# Mutating a minibinder against a Bacillota N-acetyltransferase

The binder covered a largely helical surface of a Bacillota N-acetyltransferase. One target helix presented hydrophobic side chains among basic ones, with loops and a short strand nearby. Every structure and binding effect here was computed, so however plausible, none is a measurement.

Target sequence: MFFKRITDVSDPTYHEGIKLYRISFPDHEQREASSQTQILQDDEYHFNAIYDEDIFVGLILYWENDRFIYIEHFCILPDMRNKQYGQKTLALLREQNKTLILEIDPPDDDISKRRKGFYERCGFTENLFAHIHPPYHKENEGHRLILMTSPKRISQDTFDAFVQYLNNNVMKNAF

Starting binder, 67 residues: MEFTEEQIEELLKMAEENPDAKEYIEANGSIFIGFDYKDENGDEYRVVLYYENGKWDADVAKVEPQF

Each variant was made from the reference, the best design up to that point, and compared with it.

## K22M+V47M+E52D+E64R

Binder Lys22 lay against target Asp27 and formed a salt bridge with Glu139, while binder Glu52 paired with target His15 and Lys19. Binder Val47 and Glu64 only grazed target Ile23 and Arg81, respectively.

The variant was predicted to bind far worse, with no dependable placement on the target. Losing the lysine's charge and shortening the glutamate could both have weakened salt bridges, but no mutation was isolated.

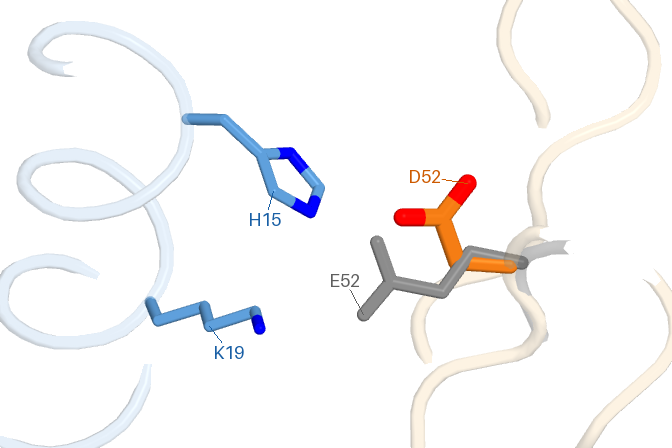
E52D, laid onto the reference pose near target His15 and Lys19, with the old side chain gray, the new one orange and target residues blue. In every panel, a dashed line is a polar contact in that particular model; the text follows the consensus of the predictions, so the two can differ.

## E26R

Binder Glu26, on the first strand, touched target Ile18 and formed a salt bridge with Arg22. Arginine here came out far behind in the prediction, and the complex could not be modelled reliably. The charge reversal probably replaced attraction to target Arg22 with repulsion.

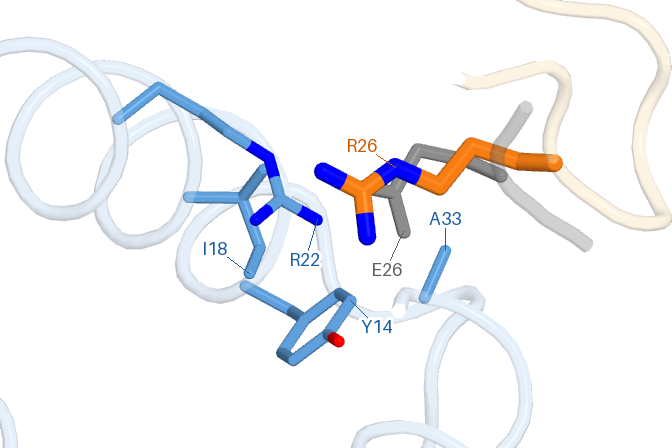
E26R, laid onto the reference pose near target Tyr14, Ile18, Arg22 and Ala33.

## Y24H+N28Q+F32Y+F67R

Binder Tyr24 contacted target Arg22 and hydrogen-bonded to Asp27, and binder Asn28 brushed target His15. Binder Phe32 covered target Ile18, Lys19 and Arg22, while the terminal Phe67 sat among target Phe74, Ile76, Gly86 and Phe118.

By the model, this variant was less likely to bind. The pose shifted: binder His24 moved to target Ala33, Tyr32 reached target Tyr14 and His15, and Arg67 merely skimmed target Arg81. Despite some new contacts, binder Lys22 and Glu26 lost their salt bridges. Arginine's poor match to the hydrophobic site was one plausible cause.

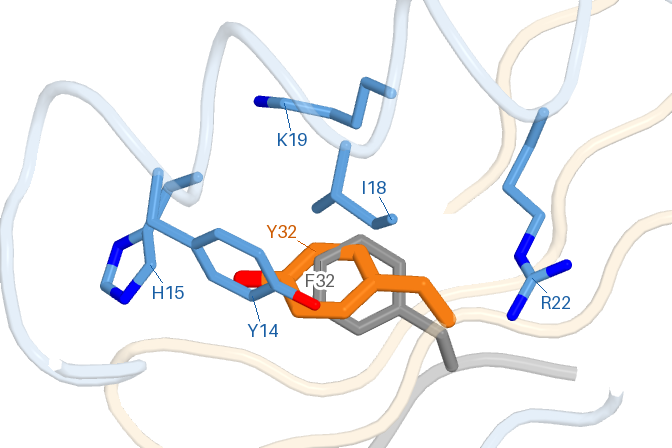
F32Y, with the old binder laid onto the new pose, beside target Tyr14, His15, Ile18, Lys19 and Arg22.

## A27S

Binder Ala27, in a loop, lightly touched target Val9 and Thr37. Serine left predicted binding about unchanged and was not kept. It made the same faint contacts, so its hydroxyl apparently added little.

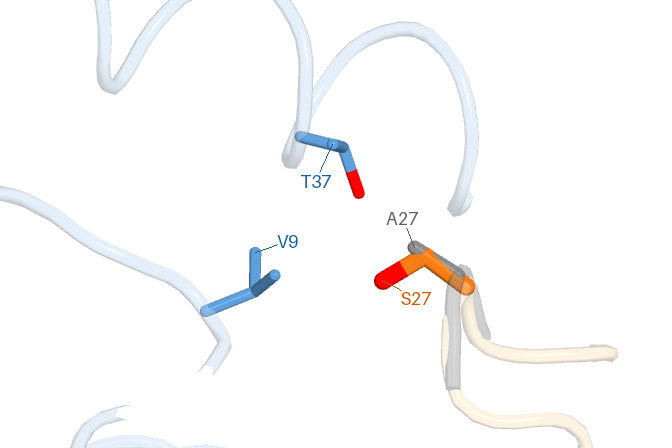
A27S beside target Val9 and Thr37.

## Y24W+F32L+Y50F+Q66D

Binder Tyr24 and Phe32 both touched target Arg22, and binder Tyr50 rested on target Lys19. Binder Gln66 contacted target Cys75 and Arg81 and hydrogen-bonded to the Ile76 backbone.

The set was expected to hurt badly and yielded no trustworthy pose. Aspartate is shorter than glutamine and cannot donate a side-chain hydrogen bond, which may have mattered, though the four effects could not be separated.

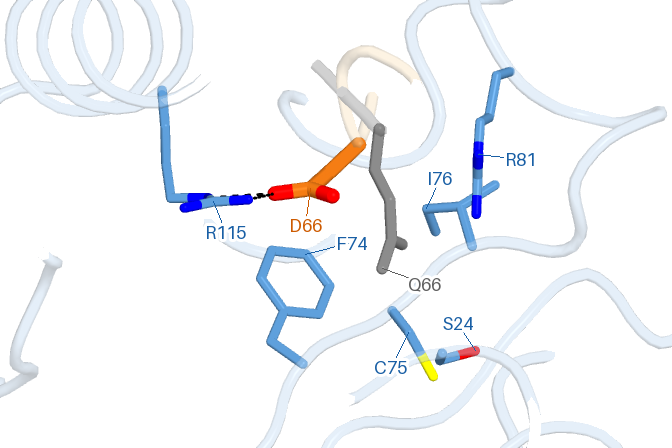
Q66D near target Ser24, Cys75, Ile76 and Arg81.

## A27K+V47H+V60I+E64D

All four original residues made only marginal contact: binder Ala27 with target Val9 and Thr37, Val47 and Val60 with target Ile23, and Glu64 with target Arg81.

The variant fell far behind in the prediction, its position on the target unresolved. Those contacts did not explain the drop. Replacing strand valines might have disturbed the binder's own fold.

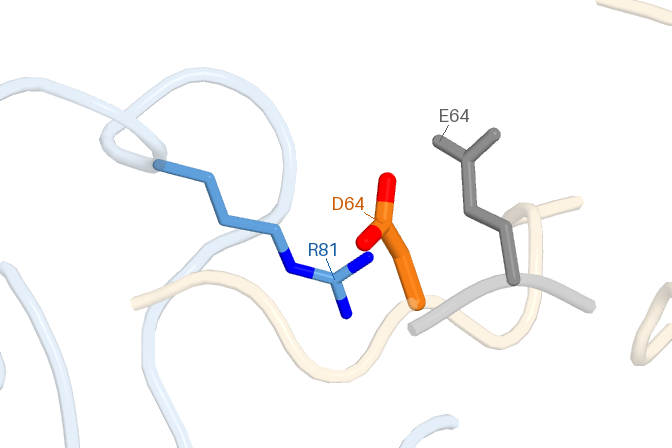
E64D beside target Arg81.

## K22Y

Binder Lys22, on the first strand, lay between target Asp27 and Glu139. With tyrosine there, the binder was predicted to bind much worse, and no reliable pose emerged. This acidic spot probably needed a positive charge, which the earlier methionine also lacked.

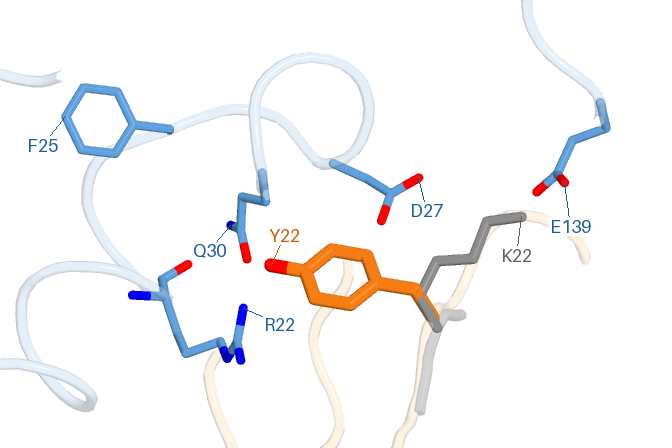
K22Y, laid onto the reference pose near target Asp27, Gln30 and Glu139.

## F32L

Binder Phe32, on the second strand, spanned target Ile18, Lys19 and Arg22. Leucine came out roughly level in the prediction, so the reference stayed.

The smaller side chain kept only target Arg22, but binder Ala27 settled against target Val9 and binder Asn28 hydrogen-bonded to target His15, perhaps compensating. F32L alone was therefore unlikely to explain the earlier loss in the set containing it.

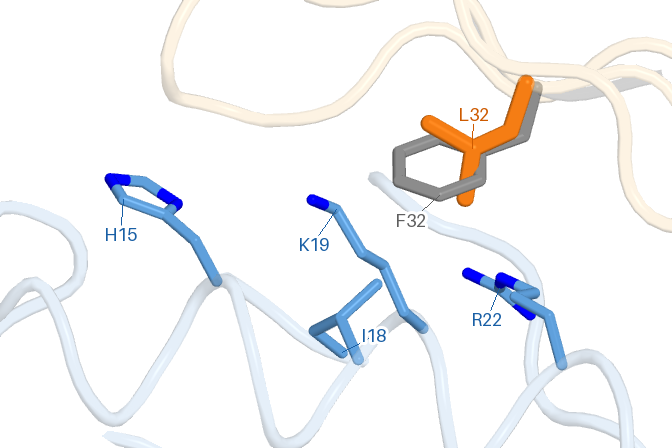
F32L beside target His15, Ile18, Lys19 and Arg22.

## A27P

Binder Ala27 still only brushed target Val9 and Thr37. Proline was predicted to bind better, and this variant became the reference.

Its ring made firmer contact with both residues, and binder Gln66 gained a hydrogen bond to the target Ser24 backbone. Proline probably supplied compact nonpolar surface that serine could not, and may also have stiffened the loop.

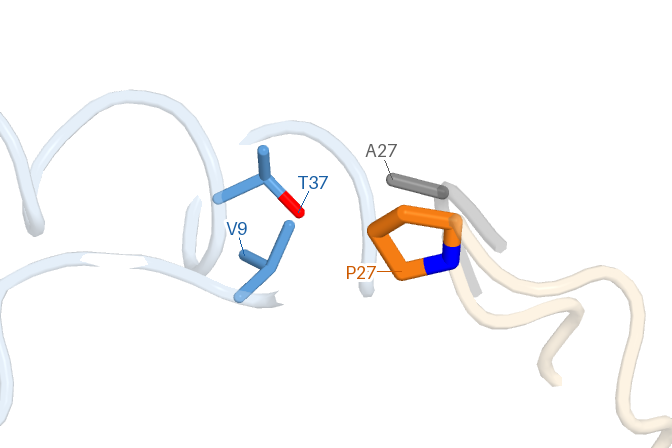
A27P beside target Val9 and Thr37.

## E26L+P27L+Q66I+F67I

Binder Glu26 paired with target Arg22, and Pro27 rested on target Val9 and Thr37. Binder Gln66 hydrogen-bonded to the target backbone at Ser24 and Ile76, while Phe67 occupied the site around target Phe74 and Phe118.

The model made this variant far less likely to bind and could not place it with confidence. Aliphatic side chains cannot form salt bridges or hydrogen bonds, so the lost polar interactions were likely contributors.

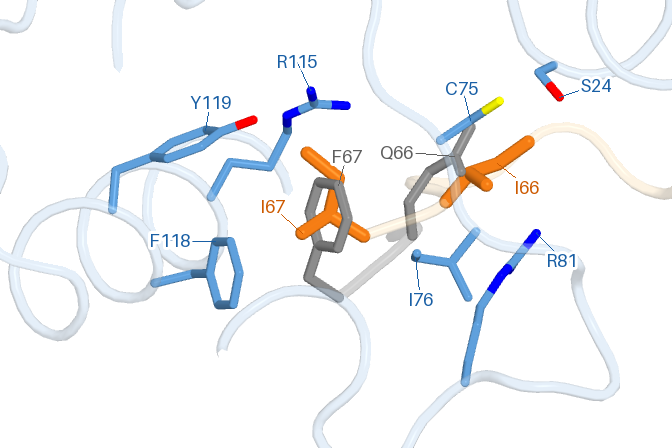
Q66I and F67I near target Ser24, Cys75, Ile76, Arg81 and Phe118.

## R46W+P65Y

Binder Arg46, on the third strand, lay along target Ile23, Phe25 and Pro26, hydrogen-bonding to the backbone of the first two. Binder Pro65 touched target Ile111 and Arg114.

Together the mutations were expected to hurt severely, and no credible complex was found. Tryptophan probably could not reproduce arginine's hydrogen bonds, and tyrosine may have reshaped the tail. Either could have been responsible.

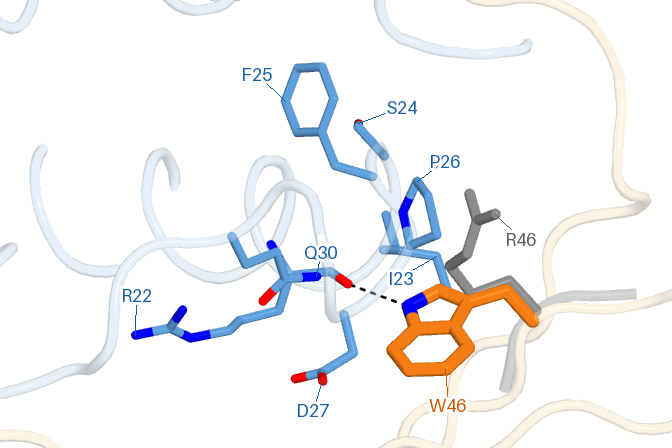
R46W near target Ile23, Phe25, Pro26 and Asp27.

## V63I

Binder Val63, at the start of the tail, grazed target Ile111. Isoleucine came out ahead in the prediction and was carried forward. Its contact with target Ile111 remained faint, leaving the gain unexplained.

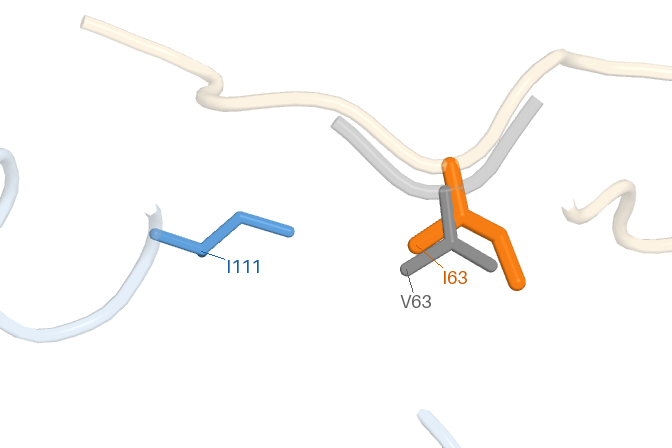
V63I beside target Ile111.

## R46P+V48L+E52D+F67V

Binder Arg46 hydrogen-bonded to the target backbone at Ile23 and Ser24, and Val48 touched target Arg22 and Ile23. Binder Glu52 engaged target His15 and Lys19, and Phe67 sat in its hydrophobic site.

This variant was predicted to bind far worse and had no convincing pose. Proline tends to disrupt strands, aspartate has less reach than glutamate, and valine fills less space than phenylalanine, so several causes were possible.

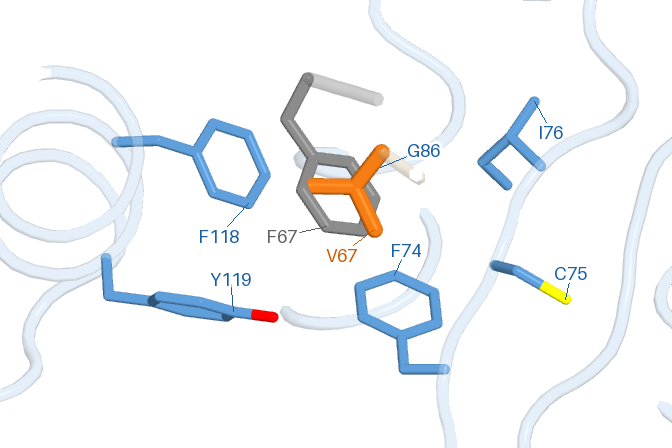
F67V near target Phe74, Ile76, Gly86 and Phe118.

## E2K+Y24T

Binder Glu2 had no persistent target contact. Binder Tyr24 touched target Arg22 and Gln30 and hydrogen-bonded to Asp27. The pair was expected to help and became the reference.

Binder Lys2 stayed clear of the target, and Thr24 kept only target Arg22. The contacts offered no explanation, though the result suggested that the tyrosine's hydrogen bond was dispensable.

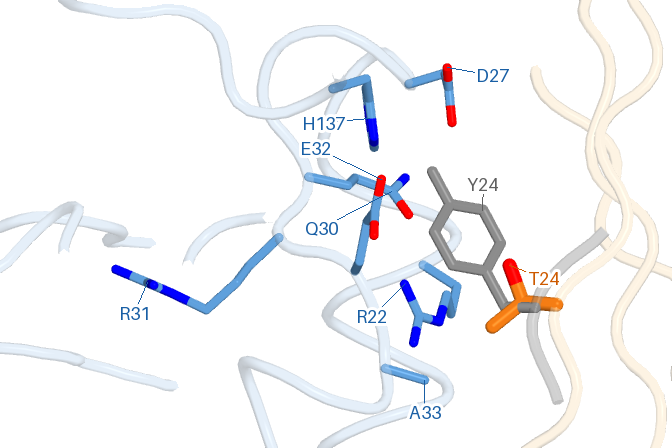
Y24T near target Arg22, Asp27 and Gln30.

## E23I+T24Y+D36N+A61V

Binder Glu23 and Asp36 had no lasting target contacts. Binder Thr24 touched target Arg22, and Ala61, on the fourth strand, touched target Ile23. By the model, the variant was more likely to bind, and it replaced the reference.

Binder Tyr24 recovered its earlier contacts, Val61 extended to target Pro78, Asn36 grazed target Pro26, and Ile23 remained off the interface. Binder Lys22 also reached target His137. Binder Arg46 traded some contacts for a salt bridge to target Asp27 and a hydrogen bond to the Arg22 backbone, while binder Phe32 lost contact with target His15. Fuller packing and the new salt bridge may have helped, but no single mutation could be credited.

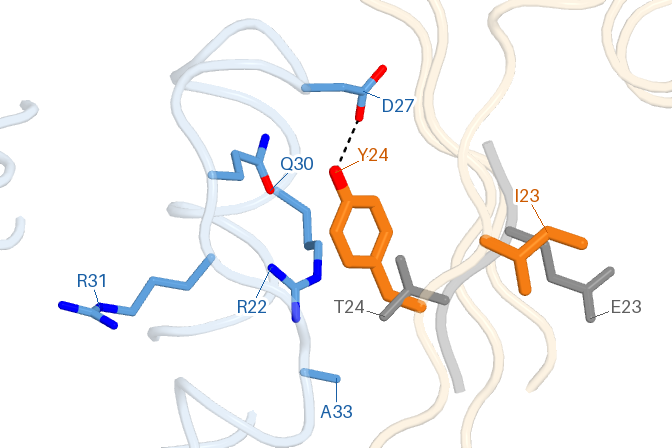
T24Y and E23I near target Arg22, Asp27 and Gln30.

## The resulting design

That variant was the best overall. It carried E2K+E23I+A27P+D36N+A61V+V63I and was predicted to bind far better than the starting binder, with a confidently modelled interface.

Final binder: MKFTEEQIEELLKMAEENPDAKIYIEPNGSIFIGFNYKDENGDEYRVVLYYENGKWDADVVKIEPQF

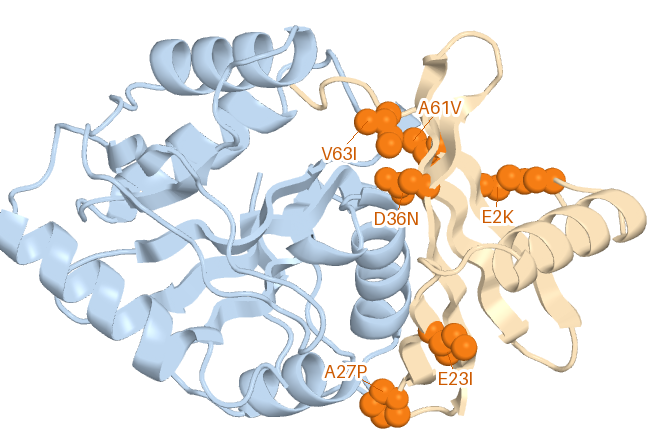
The whole final complex, with the target pale blue, the binder pale orange and side chains that differ from the start as orange spheres.

## What this target wants from a binder

The predictions favored complementary charges, most clearly lysine at binder position 22, facing target Asp27 and Glu139, and glutamate at 26, facing target Arg22. They also favored a compact proline at 27 against target Val9 and Thr37.

Binder Arg46 and Gln66 supplied hydrogen bonds to the target backbone, Glu52 paired with target His15 and Lys19, and Phe67 filled the hydrophobic site by target Phe74 and Phe118. Keeping them looked prudent, although they were only changed in groups. Small nonpolar residues at binder positions 48, 61 and 65 covered target Ile23, Pro78 and Ile111. Position 32 tolerated leucine, and both tyrosine and threonine at 24 appeared in designs with better predicted binding.

The predictions argued against reversing or removing the key charges, and against replacing several polar interface residues with hydrophobic ones at once.